User: The target is the universal stress protein UspA from Micrococcales.

Target sequence: MTIIVGYTPTPEGEAALEHSLKEAHNHGDELLVVNVSSRSDPPDTTFATDTELDAVRARLEGEGIRYSLRQLVRGKDPAEEILGLAKELDVRGIVIGVRHRTPVGKLLLGSNSQRILLEATCPVIAVKAAKKER

Starting minibinder: PSHQEIKAELQRRHRAVARANGYEPIVSRAPTLIEGDRVTIVVFLRLDRPISDDARQELDDVADERAREVGGINIELNLLPN

Here is the predicted structure of the unmutated complex.
Amino acid sequence: MTIIVGYTPTPEGEAALEHSLKEAHNHGDELLVVNVSSRSDPPDTTFATDTELDAVRARLEGEGIRYSLRQLVRGKDPAEEILGLAKELDVRGIVIGVRHRTPVGKLLLGSNSQRILLEATCPVIAVKAAKKER
Amino acid sequence: PSHQEIKAELQRRHRAVARANGYEPIVSRAPTLIEGDRVTIVVFLRLDRPISDDARQELDDVADERAREVGGINIELNLLPN
């Protein structure tokens, strides 16, 4: 089966990737890494540079699992693309990163993360960066 | 039990309680949230109309009971607006 991970070069994106690698190893799954852009003005730092993608690729090669790495074009609807891939493939689930909770304890989600969490028909795992995970 | 089994039973109970109170679930999702060592099942539920206080309490009770049965996880119920 396949695990889809929405990757960003951010602490939460790295946490999502790390968790998805653990899941892929545990299940013997293939990992589809999708770098998604959040829509913003000024330019969005969630879109990985070639150097950042090369680092991800090197990490994936070192893990010894089957993988594919895709980068979505800036301005595309990342949630729609990820949800579409999840319908097209035989997926175990989707892993995404989330940033933090509001002061009243509510999970703060971007529009793309919220759409994935509410619209996916497969399991979704949200991962918040944890500095003590090591 | 697996997280999928925990979620399936939780969602089944929430649907049953909602329907028993005359509501139809429009959206029901239970993603897993991981925050370091803490694991939370976040239930997103949207009903076909605004919920009564009594029915809301029954849904909260279902989540609380399931968390106690399983142990080691948190369950948060998030009712979505209509």
């Amino acid at each position: 089966m396949t695990i889809i991970v929405g990757y960003t070069p951010t602490p939460e994106g790295e946490a999502a990737l790390e968790h998805s690698l653990k899941e892929a190893h545990n299940h013997g799954d293939e990992l589809l890494v999708v770098n998604v852009s959040s829509r913003s003005d000024p330019p969005d730092t969630t879109f990985a540079t070639d150097t950042e993608l090369d680092a991800v690729r090197a990490r994936l090669e070192g893990e010894g699992i089957r993988y594919s790495l895709r980068q979505l074009v800036r301005g595309k609807d990342p949630a729609e693309e990820i949800l579409g891939l999840a319908k097209e493939l035989d997926v175990r689930g989707i892993v995404i990163g989330v940033r933090h909770r509001t002061p009243v304890g509510k999970l703060l989600l971007g529009s793309n993360s919220q759409r994935i969490l509410l619209e996916a028909t497969c399991p979704v795992i949200a991962v918040k960066a944890a500095k003590k995970e090591r | 039990p697996s997280h999928q089994e925990i979620k399936a039973e939780l969602q089944r109970r929430h649907r049953a309680v909602a329907r028993a109170n005359g509501y139809e679930p429009i959206v029901s999702r239970a993603p897993t949230l991981i925050e370091g060592d803490r694991v939370t099942i976040v239930v997103f539920l949207r009903l076909d109309r605004p919920i009564s206080d009594d029915a809301r309490q029954e849904l909260d009770d279902v989540a609380d009971e399931r968390a106690r049965e399983v142990g080691g996880i948190n369950i948060e119920l998030n009712l979505l607006p209509n």

Model: All structures and binding changes here are computed predictions, not measurements.

User: What does mutating the binder's glutamate 76 to leucine do?

Model: Glu76 forms a salt bridge with the target's Arg101. With leucine, predicted affinity falls sharply. No reliable pose emerges, perhaps because leucine cannot pair with arginine's charge. The starting sequence remains the working design.

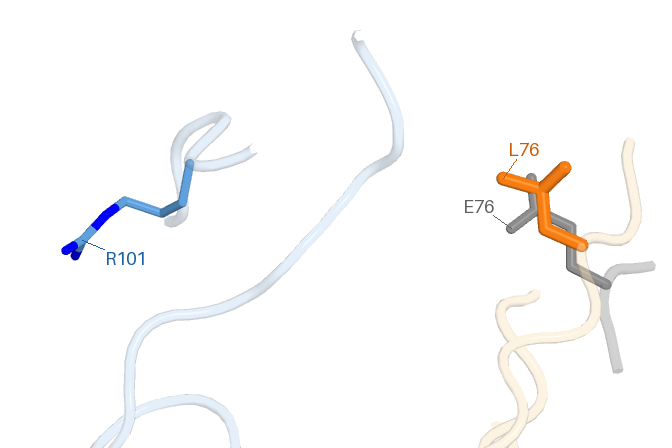
Glutamate 76 to leucine beside Arg101, with the old side chain gray, the new one orange and target residues blue. Dashes in these pictures mark polar contacts in a single prediction; only those that persist from model to model count as bonds in the text.

User: And glycine 36 to isoleucine?

Model: This loop glycine only grazes the target's Lys128. Predicted binding is greatly reduced, with no dependable pose. The loop may need backbone angles that glycine adopts easily and isoleucine resists.

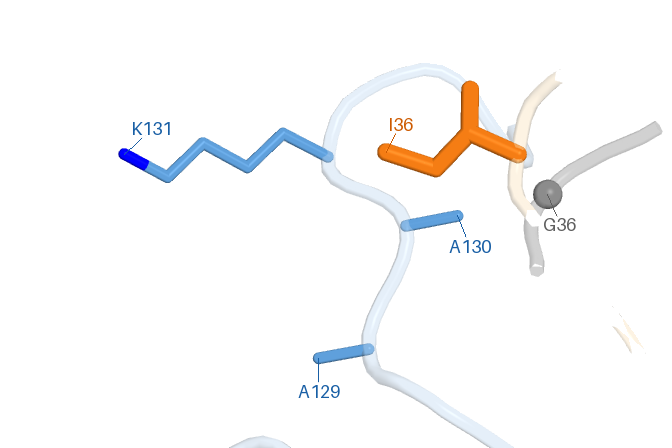
Glycine 36 to isoleucine, overlaid on the earlier pose, near target Ala129, Ala130 and Lys131.

User: What about arginine 29 to tyrosine?

Model: Arg29, in the binder's first strand, lies against the target's Leu118 and hydrogen-bonds to the backbone of Leu118 and Ala120. Predicted binding is essentially unchanged. Tyrosine rests on the target's Leu117 and Leu118 while other contacts rearrange, so packing may offset the lost hydrogen bonds. The working design keeps arginine.

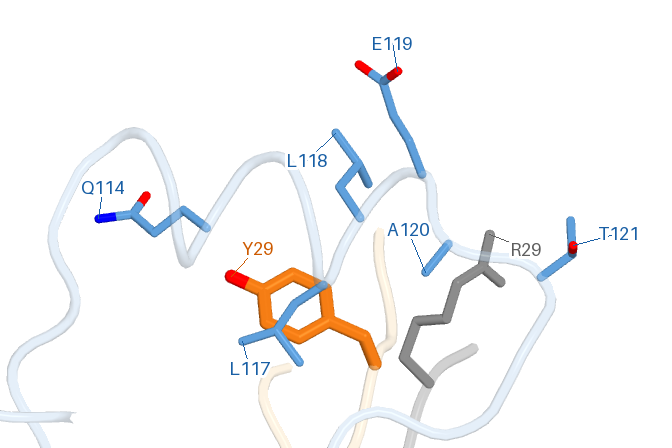
Arginine 29 to tyrosine near target Leu117, Leu118 and Ala120.

User: Proline 31 to serine?

Model: Pro31 sits against the target's Leu117 and Val124. The modelled interaction gets much weaker. Serine hardly reaches either, suggesting that a small polar side chain leaves this hydrophobic patch underfilled.

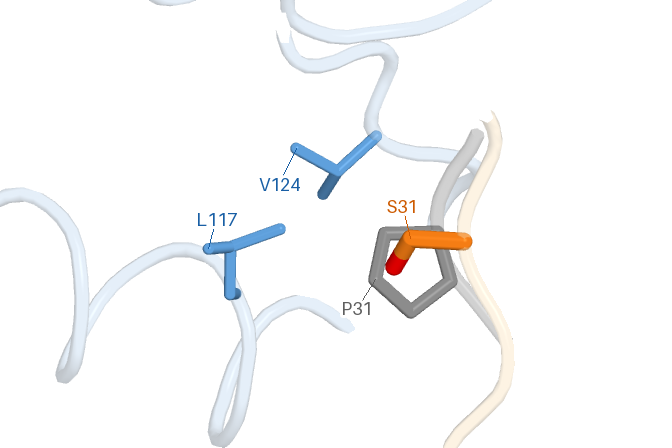
Proline 31 to serine beside target Leu117 and Val124.

User: How does glutamate 76 to glutamine fare?

Model: This replaces the third-strand partner of the target's Arg101, and gives a poorer predicted binder. Glutamine instead contacts the target's Lys106 and hydrogen-bonds to its Leu107 backbone. The pose shifts, and the binder's Thr32 loses its backbone hydrogen bonds, so the salt bridge may help position the binder.

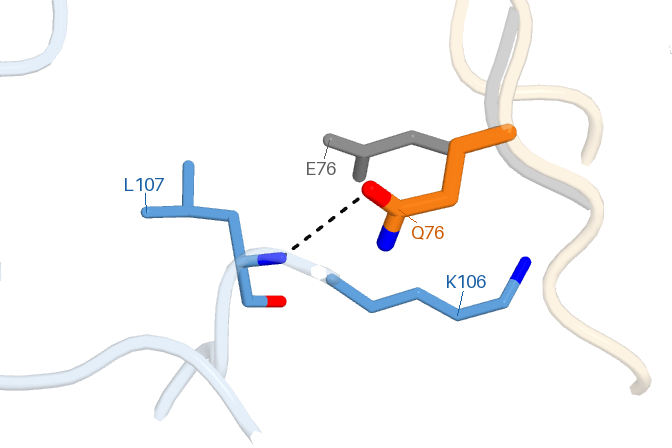
Glutamate 76 to glutamine near target Lys106 and Leu107, with the old binder overlaid on the new pose.

User: Threonine 40 to tyrosine?

Model: Thr40, in the second strand, just brushes the target's Arg101. Predicted affinity falls steeply, and the binder has no convincing placement. The ring might crowd that arginine and its salt bridges.

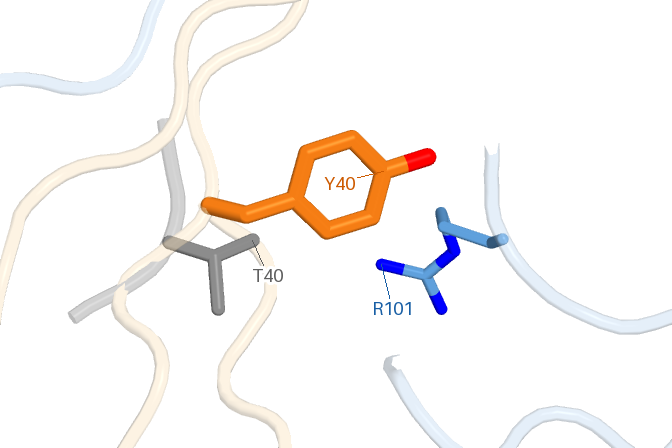
Threonine 40 to tyrosine beside target Arg101.

User: What happens with arginine 29 to aspartate?

Model: Arg29 contacts the target's Leu118 and Ala120, at the end of a helix. The design is a far poorer predicted binder, without a reliable pose. A negative charge probably suits neither the backbone carbonyls there nor the target's nearby Glu119.

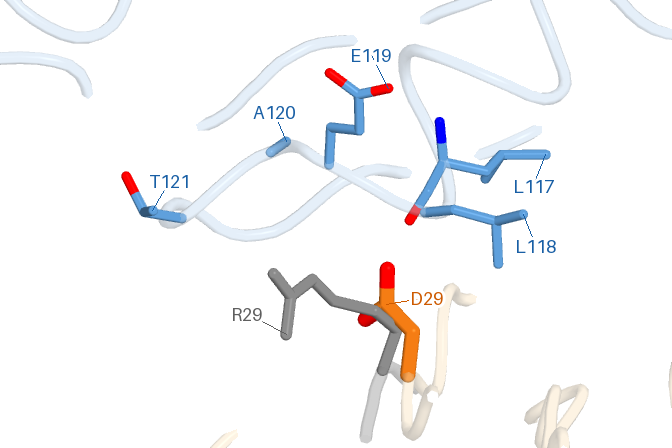
Arginine 29 to aspartate near target Leu118, Glu119 and Ala120.

User: And arginine 29 to glutamate?

Model: The same arginine, bonded to that helix end, is replaced. Predicted binding is severely reduced, again with no dependable pose. Since neutral tyrosine is tolerated and neither acid is, negative charge is the likely problem.

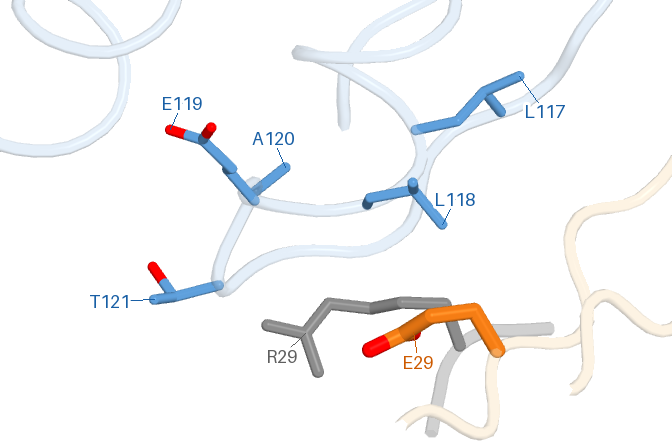
Arginine 29 to glutamate near target Leu118, Glu119 and Ala120.

User: Isoleucine 34 to arginine?

Model: Ile34 nestles against the target's His19 and Val127, and pairs with the backbone of its Ala126 and Lys128. The modelled interaction gets far weaker. No credible pose remains; a long, charged side chain probably fits this site badly.

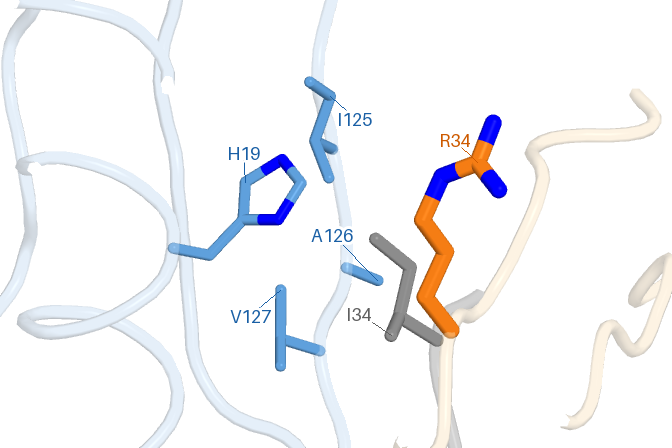
Isoleucine 34 to arginine near target His19, Ala126 and Val127.

User: Isoleucine 34 to tryptophan?

Model: Here an aromatic ring replaces the side chain touching the target's His19 and Val127. Predicted affinity falls a long way, and the placement is uncertain. Hydrophobicity alone seems insufficient: isoleucine's compact, strand-favoring shape may matter.

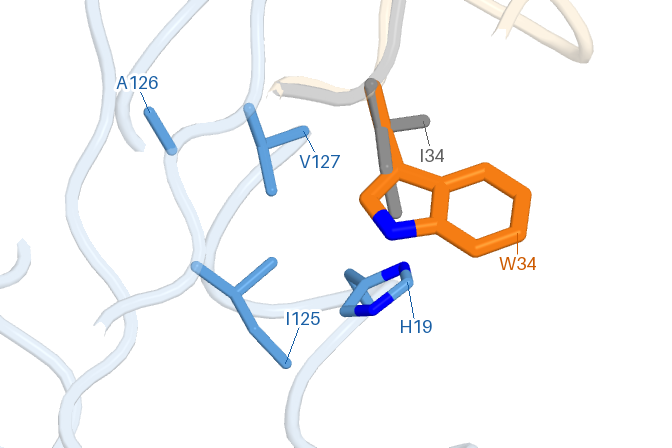
Isoleucine 34 to tryptophan near target His19, Ala126 and Val127.

User: What about glutamine 11 to leucine?

Model: Gln11, in the binder's first helix, has no lasting target contact. Predicted binding is improved, and this becomes the working design. Leucine makes no steady contact either, though the binder's Val27 now meets the target's Leu118. The effect looks indirect, possibly through leucine stabilizing the helix.

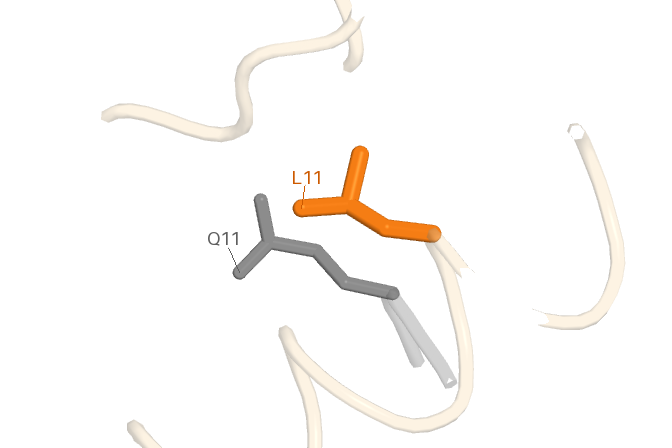
Glutamine 11 to leucine, with no target residue close enough to draw.

User: Threonine 32 to valine?

Model: Thr32 makes backbone hydrogen bonds with Val124 and Ala126 in a target strand. Against the new working design, the modelled interaction gets much weaker. Only the Ala126 pairing survives. Valine has a similar shape, so threonine's hydroxyl may help indirectly.

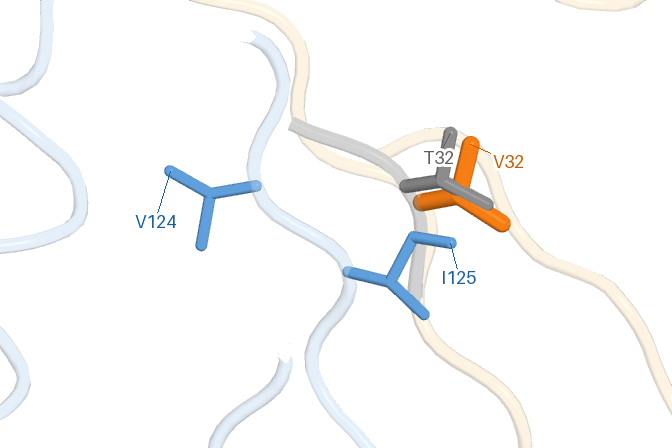
Threonine 32 to valine beside target Val124 and Ile125.

User: Phenylalanine 44 to isoleucine?

Model: In the working design, this second-strand residue lies against the target's Leu109 and Leu118. Predicted affinity falls. Isoleucine touches the target's Val104 instead, and the binder's Val27 loses its contact. The ring's reach probably helps span the leucines.

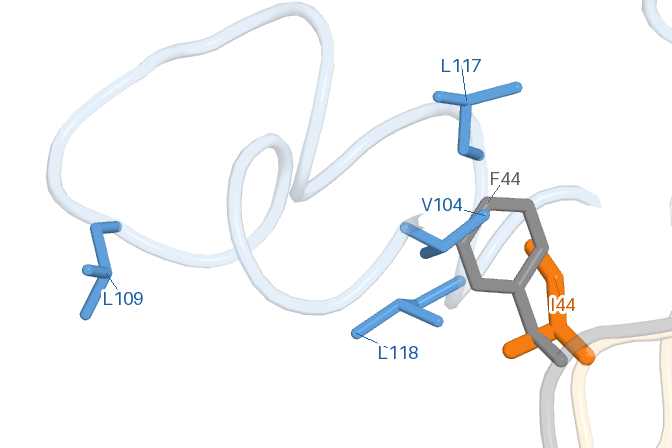
Phenylalanine 44 to isoleucine near target Val104, Leu109, Leu117 and Leu118.

User: How about leucine 33 to alanine?

Model: Leu33 fits against the target's Leu107 and Ala126. The result is a much poorer predicted binder. Alanine scarcely reaches them, and the binder's Val27 and Ile34 lose side-chain contacts too, suggesting that a cavity here loosens the interface.

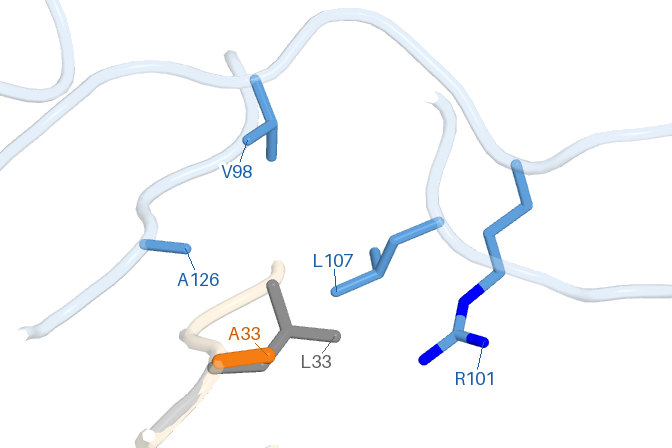
Leucine 33 to alanine near target Val98, Arg101, Leu107 and Ala126.

User: Threonine 32 to isoleucine?

Model: Thr32 pairs with the backbone of the target's Val124 and Ala126. Predicted binding is greatly reduced. Like valine, isoleucine keeps only the Ala126 pairing, and the binder's Val27 also loses its contact. Both substitutes lack a hydroxyl, though the contacts don't show why that would matter.

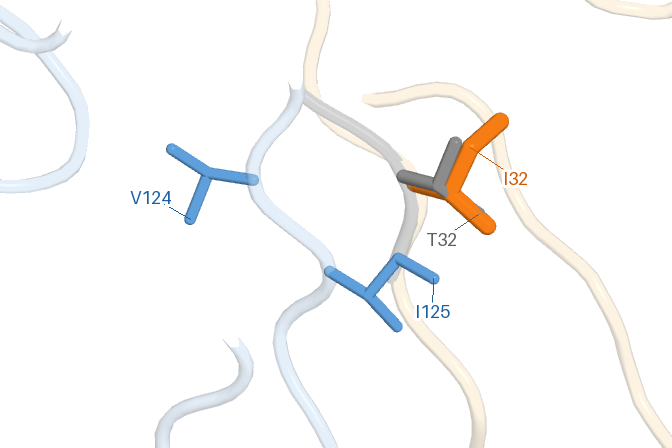
Threonine 32 to isoleucine beside target Val124 and Ile125.

User: Glutamate 76 to aspartate?

Model: Glu76 is salt-bridged to the target's Arg101. With aspartate, predicted affinity falls sharply. The bridge persists, so the contacts don't explain the loss. Glutamate's extra length may matter as well as its charge.

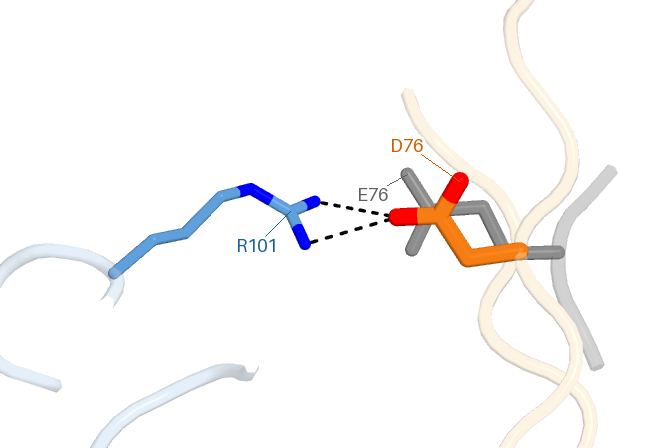
Glutamate 76 to aspartate beside target Arg101.

User: And proline 31 to leucine?

Model: Pro31 touches the target's Leu117 and Val124. The modelled interaction gets stronger, making this the working design. Leucine keeps both contacts and adds the target's Leu109 and Ala126, probably filling the patch that serine underfills. Elsewhere, the binder's Gln4 meets the target's Pro123 and its Asn78 hydrogen-bonds to the target's Lys106, while several contacts with the target's Leu118 disappear.

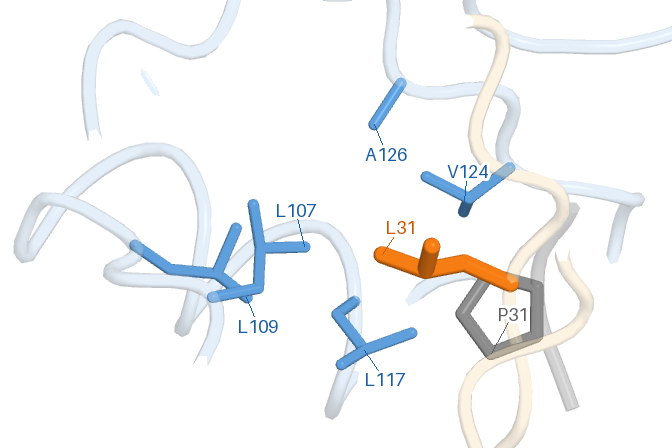
Proline 31 to leucine among target Leu107, Leu109, Leu117, Val124 and Ala126.

User: Which design is best overall?

Model: The one combining glutamine 11 to leucine with proline 31 to leucine. It is a far better predicted binder than the start, with a confidently modelled interface.

Final sequence: PSHQEIKAELLRRHRAVARANGYEPIVSRALTLIEGDRVTIVVFLRLDRPISDDARQELDDVADERAREVGGINIELNLLPN

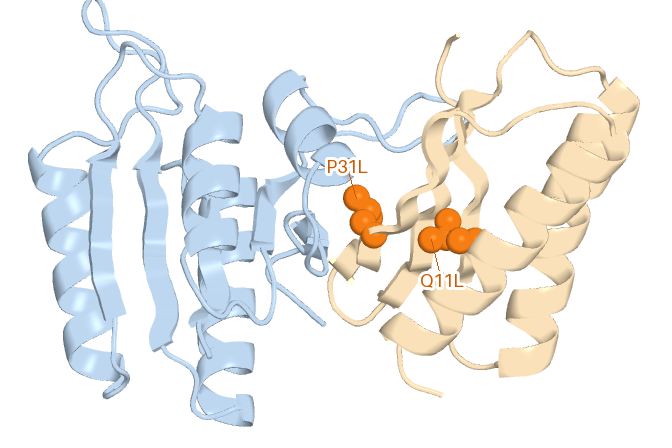
The final complex, with the target pale blue, the binder pale orange and the mutated side chains as orange spheres.

User: What does this target want from a binder?

Model: The predictions favor a strand that pairs, through binder positions 32 and 34, with the backbone of the target's Val124, Ala126 and Lys128. Threonine is preferred at 32 and compact isoleucine at 34. Leucines at 31 and 33 cover the hydrophobic surface around the target's Leu107, Leu109, Leu117 and Val124, helped by phenylalanine at 44.

Around that core, they favor glutamate at 76, joining the binder's Glu35 in pairing with the target's Arg101, and arginine or tyrosine at 29, by the helix end. Leucine at 11 appears to help from outside the interface.

They disfavor acids at 29, small side chains at 31 or 33, valine or isoleucine at 32, long or bulky residues at 34, and added bulk at 36 or 40. At 76, even close relatives of glutamate reduce predicted binding.